The target was a YwqH-like family protein from an unclassified Peribacillus, possibly a single domain of it: MSYLTDLQSELTLKKQQVEKLKTCKHELDSLQGEFLQNERVVTKPALSSQTWHGTLATDFTEVREDLELAYKDLSQSQLNAAITAIENKIMSLQSEITSLETRITAEIERLAREEEEKRRQEKLRKD

The starting design was a 74-residue minibinder: DEFKEVLKAIASMSPEDQKKFLKQFKKVSTKAISAFVDFIDDIGDDDDDDDEDFADYFFLLIIKKFKKAIKKKQ

The two are predicted to dock like this:
Amino acid sequence: MSYLTDLQSELTLKKQQVEKLKTCKHELDSLQGEFLQNERVVTKPALSSQTWHGTLATDFTEVREDLELAYKDLSQSQLNAAITAIENKIMSLQSEITSLETRITAEIERLAREEEEKRRQEKLRKD
Amino acid sequence: DEFKEVLKAIASMSPEDQKKFLKQFKKVSTKAISAFVDFIDDIGDDDDDDDEDFADYFFLLIIKKFKKAIKKKQ
Repeated sequence: MSYLTDLQSELTLKKQQVEKLKTCKHELDSLQGEFLQNERVVTKPALSSQTWHGTLATDFTEVREDLELAYKDLSQSQLNAAITAIENKIMSLQSEITSLETRITAEIERLAREEEEKRRQEKLRKD
Repeated sequence: DEFKEVLKAIASMSPEDQKKFLKQFKKVSTKAISAFVDFIDDIGDDDDDDDEDFADYFFLLIIKKFKKAIKKKQ
């Protein structure tokens, strides 16, 4: 019972971790969607206005391009790395869950055979 | 909506202020993502990490860093 209880506790913990990671992935997918939906706030304002000429206009354009690149790096590359790490961890935990389920089934069957053997030996003593 | 207000504030900055913000933002976002990836990789590796909500942790970290960077400029 102690070994079986330990396996069952570990299985419960890993299943909880998977569900939390799935929730986290859904929230990161939603955040990524917010970045895409709001991309135009960051990238759309073109250089206009008569207040920006020469060197200042060049600096403004360079900063806007850098801002666009940083925004896209966060919304795509960095968020994708985080989502991929979550997906890989879910796959790893699901593999461990499958192994634990097999070990739990085997232990339940082992305990059932022990109980049947115990009853058979008790029956033989009563002859 | 709070995220949208942050984006509006960034877009309204002067070019000089945007340069300063971008330098800090790249540094902060890279650190936050790396820390989050390390945290995810450690889940289930003998440490009992019963943390509540991983997405809330990530959102709070990123949003706090944005707010802090914007308030320093104003």

The site lay along the target's helices. One stretch ran from Leu13 to Val42, mixing leucines and Phe35 with charged residues such as Lys20, Glu27 and Glu34. Another ran from Phe60 to Lys89 and included Leu67, Tyr71, Leu74, Gln78 and the small alanines 81, 82 and 85.

Every structure and binding effect described here was computed, and none was measured. Each candidate was made from, and compared with, the best design so far, called the parent sequence. The starting design could not be placed reliably on the target.

The first candidate had isoleucine in place of both Val37 and Asp51, and predicted binding went up. The binder now had a defined position, with its Ile37 against target Ala81, Ala82 and Ala85, and its Ile51 against target Gln17, Lys20 and Leu21. Alanines leave room for a larger hydrophobic neighbor, and isoleucine is easier to bury than aspartate, so either change could have helped. This became the parent sequence.

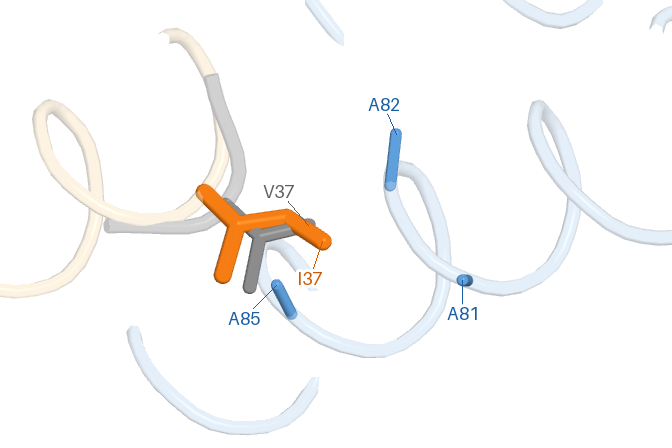
Isoleucine in place of Val37 by target Ala81, Ala82 and Ala85, with the old side chain gray, the new one orange and target residues blue. Each close-up shows one of several predicted models, with close polar atoms joined by dashes; a bond that most other predictions lack is treated as absent in the text.

With isoleucine in place of Phe3 and lysine in place of Phe59, the next candidate was predicted to bind far more tightly. Binder Ile3 kept the phenylalanine's contacts with target Glu34, Phe35 and Asn38. Binder Lys59 still lay against target Leu31 and added a salt bridge to Glu34; lysine's greasy stem and charged tip plausibly suited that mixed patch. Elsewhere, binder Ile33, Phe54 and Phe58 gained packing on target Ala82, Leu28 and Leu79, respectively. Both changes were kept, though their separate effects were unknown.

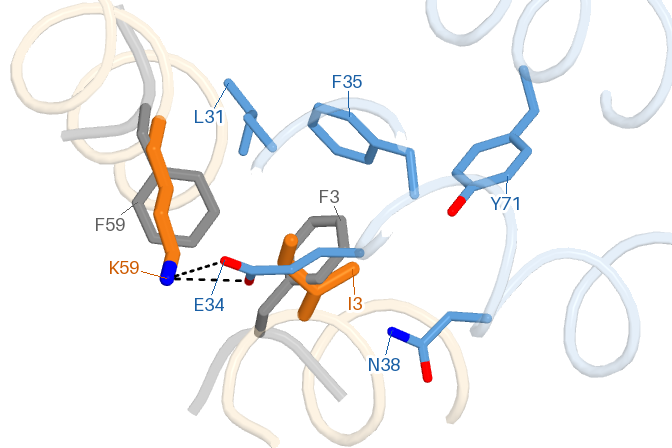
Isoleucine in place of Phe3 and lysine in place of Phe59, with target Leu31, Glu34, Phe35, Asn38 and Tyr71.

Threonine in place of Ala11, with asparagine in place of Phe21, made modelled binding deteriorate sharply. Binder Thr11 pressed on target Arg64, which alanine had only grazed, but Asn21 lost the phenylalanine's hold on target Leu67. Trading a hydrophobic ring for a small polar group beside a leucine was the likelier cause. The parent sequence stayed.

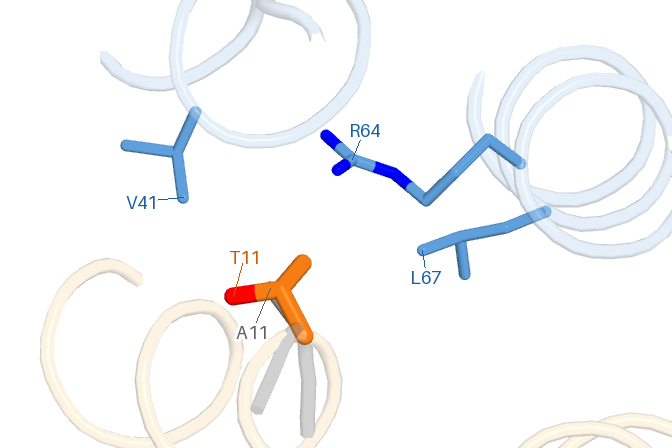
Threonine in place of Ala11, with target Val41, Arg64 and Leu67.

The model suggested that phenylalanine in place of Lys4, with leucine in place of Pro15, hindered recognition. Binder Phe4 met target Asn38 and Val41 just as lysine had. Binder Leu15 extended proline's contact with target Phe60 to Asp59 and Val63, but binder Ile10 left target Leu67. The wider contact brought no net benefit, and the pair was dropped.

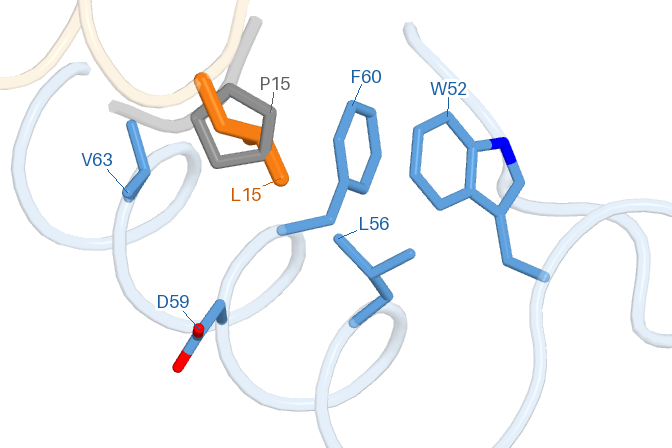
Leucine in place of Pro15, with target Trp52, Leu56, Asp59, Phe60 and Val63.

With aspartate in place of Glu52, the binder showed a large loss in predicted affinity. Its glutamate, in the third helix, had rested on target Lys20 and Thr23, whereas aspartate hardly reached Lys20. Binder Ile33, Phe54 and Phe58 also lost packing. Since the charge was unchanged, the shorter reach or aspartate's weaker preference for helices was probably responsible. Glutamate was retained.

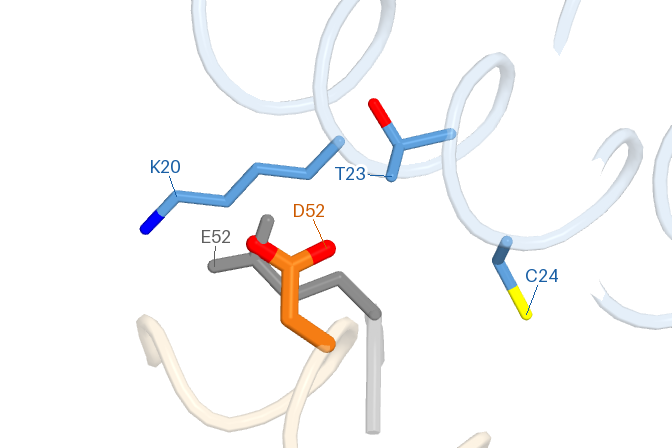
Aspartate in place of Glu52, with target Lys20, Thr23 and Cys24.

Under arginine in place of Leu22 and leucine in place of Lys59, computed binding was far worse. The model could no longer settle on a placement for the binder. In the parent sequence, Leu22 had touched target Asp66 and Leu67, and Lys59 had paired with target Glu34. Leucine could not form that salt bridge, and arginine may have crowded its surroundings. Neither change was kept.

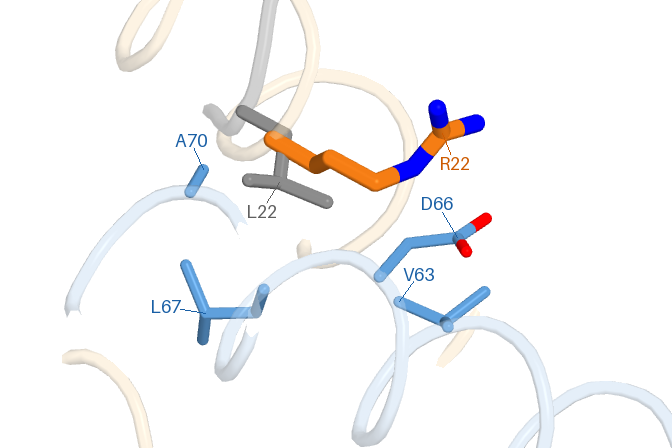
Arginine in place of Leu22, with target Val63, Asp66, Leu67 and Ala70.

For asparagine in place of Ile33 and valine in place of Ala55, the predicted call was binding sharply down. Binder Asn33 still met target Gln78 but lost Ala82, while Val55 moved from target Glu27 and Leu28 to Cys24. Binder Lys59 switched its salt bridge from target Glu34 to Glu27, suggesting that the third helix had slipped, perhaps to accommodate the branched valine. The candidate was set aside.

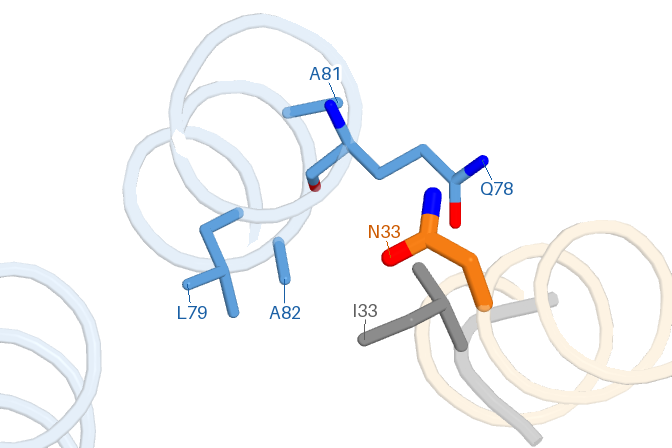
Asparagine in place of Ile33, with target Gln78, Leu79, Ala81 and Ala82.

A candidate with tyrosine in place of Leu7 and arginine in place of Lys26 was expected to bind much more weakly than the parent sequence. Binder Arg26 stayed on target Ala70 and gained a salt bridge to Asp73. However, binder Tyr7 kept target Val42 and Tyr71 while losing Val41, and binder Ile3 and Ile10 lost contacts too. The larger ring may have pried the first helix loose. Both changes were discarded.

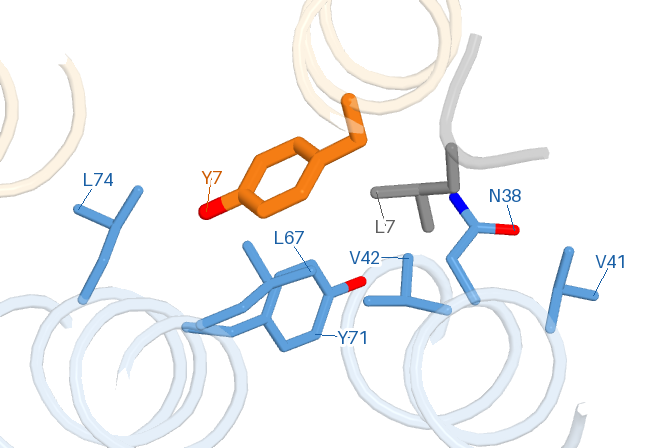
Tyrosine in place of Leu7, with target Asn38, Val41, Val42, Leu67, Tyr71 and Leu74.

Alanine in place of Leu22 improved modelled binding. This residue in the binder's second helix still touched target Asp66 but gave up Leu67, and binder Pro15 took over from Gln18 and Lys19 against target Val63. The contacts alone did not explain the gain. A small side chain may have let the helix settle more comfortably, consistent with the earlier result involving bulky arginine. This became the parent sequence.

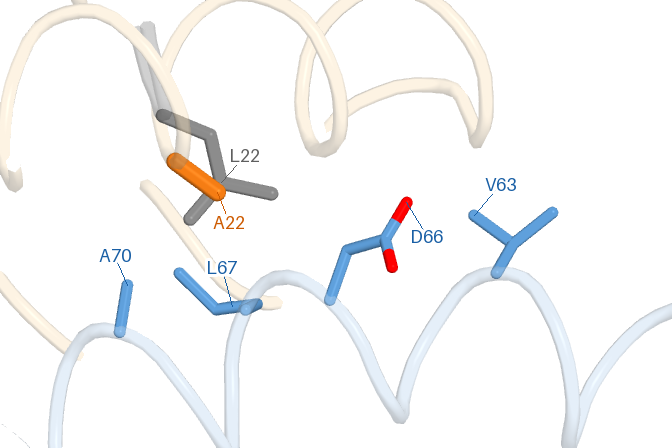
Alanine in place of Leu22, with target Val63, Asp66, Leu67 and Ala70.

The model suggested that glutamate in place of Asp45, with leucine in place of Phe58, greatly hindered recognition. In the binder's loop, Asp45 had sat near the like-charged target Glu10, while Glu45 made no lasting contact. Binder Leu58 lost the ring's packing on target Leu74 and merely brushed Leu28 and Leu79, and binder Phe54 and Ile62 lost contacts as well. Leucine probably underfilled this hydrophobic space. The pair was not kept.

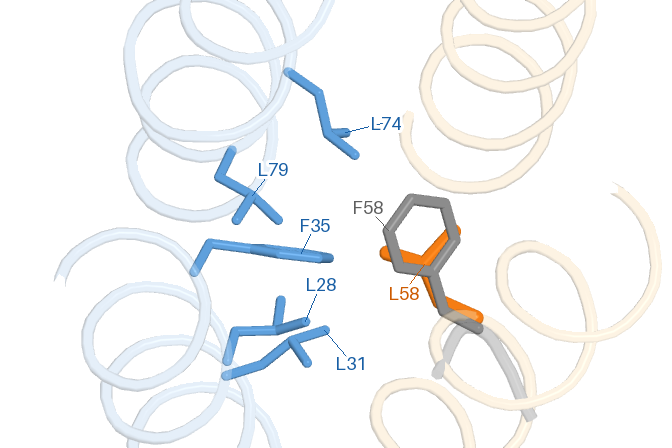
Leucine in place of Phe58, with target Leu28, Leu31, Phe35, Leu74 and Leu79.

Glutamate in place of Pro15 and arginine in place of Phe58 brought a steep loss in predicted affinity. Binder Glu15 still touched target Val63, but Arg58 lost target Leu74 and found no stable partner. A charged group would be costly to bury among leucines, making arginine the stronger suspect. The parent sequence was unchanged.

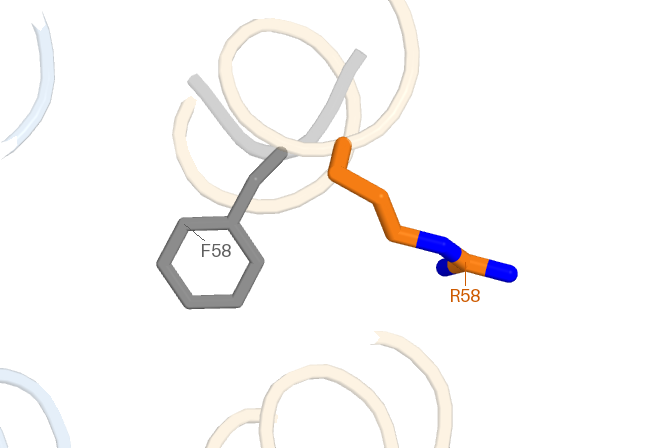
Arginine in place of Phe58, with the old binder laid onto the new pose and no target residue near enough to draw.

Under glutamate in place of Ala55, computed binding was much worse. The binder's alanine had fitted against target Glu27 and Leu28; glutamate instead put a negative charge beside Glu27. Binder Ile51 left target Leu21, and Phe58 moved from target Leu74 to Leu28. Repulsion probably contributed, and the earlier valine result hinted that size mattered too. Alanine stayed.

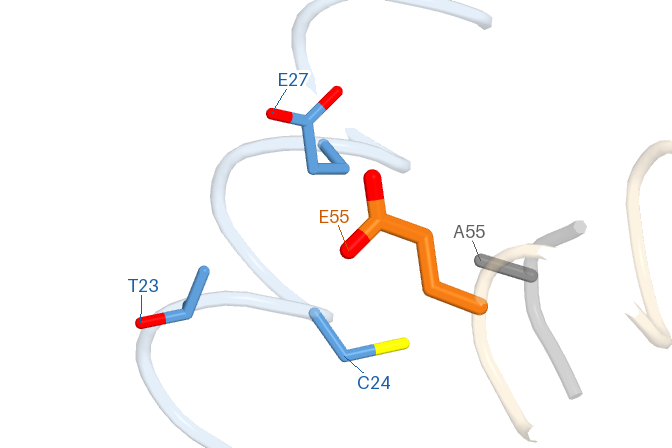
Glutamate in place of Ala55, with the old binder laid onto the new pose and target Thr23, Cys24 and Glu27 shown.

For leucine in place of Asp56, predicted binding was sharply down. Neither side chain at this third-helix position touched the target consistently, so direct contacts offered no explanation. The interface nevertheless shifted, costing binder Ser29 its hydrogen bond to target Gln78 and binder Asp49 its salt bridge to target Lys20. The change was rejected.

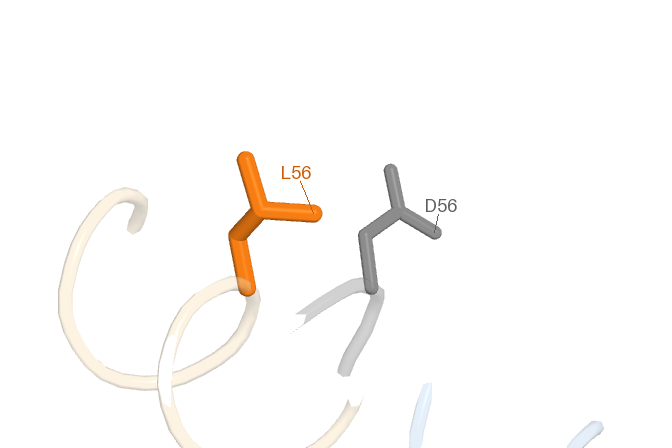
Leucine in place of Asp56, with no target residue near enough to draw.

With glutamate in place of Asp45 and methionine in place of Phe66, the candidate was predicted to bind more tightly than the parent sequence. Binder residue 45 no longer sat near target Glu10, possibly easing repulsion, and residue 66 had no lasting target contact in either form. Binder Gln18, Phe25 and Ile51 gained packing on target Val63, Tyr71 and Cys24, respectively. Both changes were carried forward. Glu45's presence here also pointed to Leu58 as the problem in its earlier pairing.

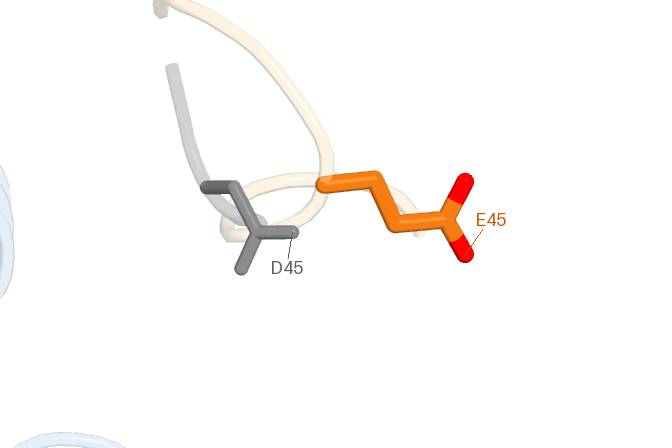
Glutamate in place of Asp45, with the old binder laid onto the new pose and no target residue near enough to draw.

Aspartate in place of Ser29, with valine in place of Phe54, made modelled binding deteriorate greatly. Binder Ser29 had hydrogen-bonded to target Gln78, whereas aspartate sat near the like-charged target Asp73. Binder Val54 touched target Cys24 rather than Leu28, which the longer phenylalanine had reached. Either repulsion or lost packing could have been responsible, and neither change was kept.

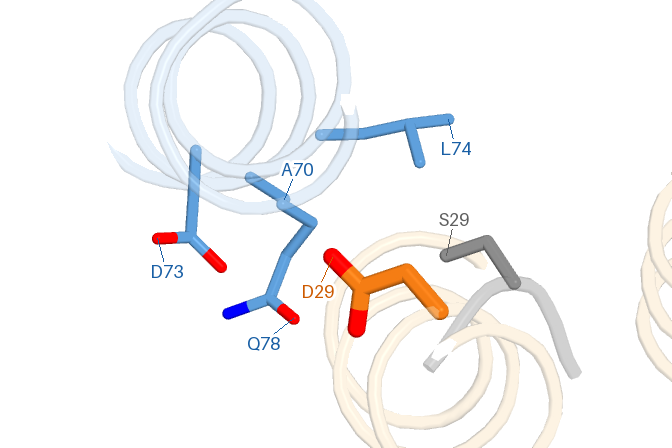
Aspartate in place of Ser29, with target Ala70, Asp73, Leu74 and Gln78.

The model suggested that methionine in place of Ile3, with tryptophan in place of Phe58, strongly hindered recognition. Binder Met3 kept target Phe35 but exchanged Asn38 for Glu34. Binder Trp58 reached target Leu31 and Leu79 as well as Leu74, yet binder Phe25 left target Tyr71 and binder Glu52 left target Lys20. The larger ring may have disturbed the fit around it. The parent sequence stayed.

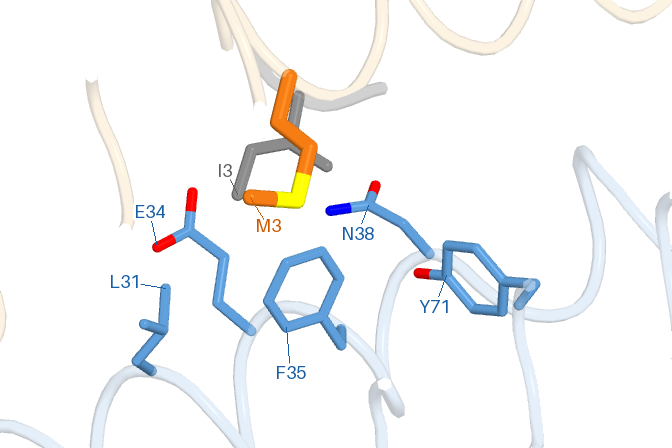
Methionine in place of Ile3, with target Leu31, Glu34, Phe35, Asn38 and Tyr71.

Proline in place of Ser12 and valine in place of Ile37 brought a loss in predicted affinity. Binder residue 12 made no steady target contact either way, though proline could have strained the first helix. Binder Val37 reached only target Ala85, losing Ala81 and Ala82, which suggested that isoleucine's extra carbon was useful. Both changes were dropped.

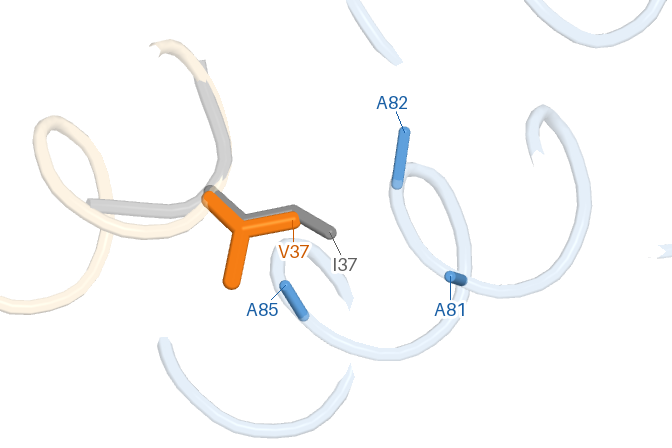
Valine in place of Ile37, with target Ala81, Ala82 and Ala85.

The best design overall was therefore the fourteenth candidate, which carried Ile3, Ala22, Ile37, Glu45, Ile51, Lys59 and Met66. It had a confidently modelled interface and was predicted to bind far better than the start: DEIKEVLKAIASMSPEDQKKFAKQFKKVSTKAISAFIDFIDDIGEDDDDDIEDFADYFKLLIIKKMKKAIKKKQ

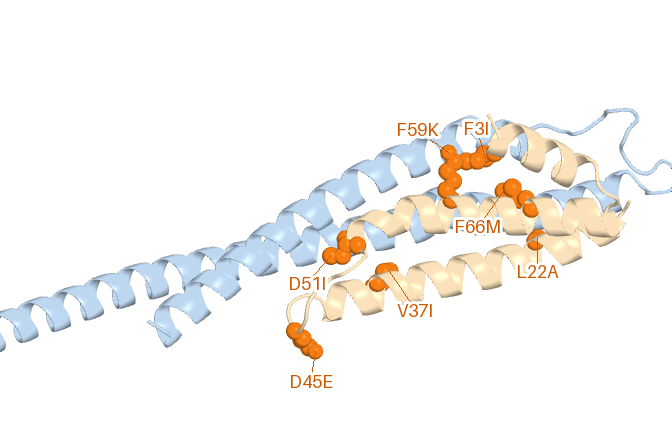
The final complex, with the target pale blue, the binder pale orange and side chains differing from the start as orange spheres.

Taken together, the predictions favored closely fitted hydrophobic side chains on all three binder helices, although paired changes left many individual preferences tentative. In the first helix, Ile3 and Leu7 covered the target from Phe35 to Val42. In the second, Phe21 and Phe25 met target Leu67 and Tyr71, while Ile33 and Ile37 covered the target's alanines, supported by binder Phe36 and Ile40, which were never varied. In the third, Ile51 met target Leu21, Phe54 met target Leu28, and Phe58 met target Leu74. Candidates with smaller, larger or charged replacements for Phe58 all fared far worse.

Around that core, the predictions favored small alanines at binder positions 22 and 55, and polar residues matched to their neighbors: Ser29 for target Gln78, the longer Glu52 for target Lys20, and Lys59 for target Glu34. They disfavored negative charge beside target Glu27 or Asp73, polar residues in hydrophobic positions, extra bulk where the fit was already close, and leucine in place of binder Asp56, even though that position made no steady contact with the target.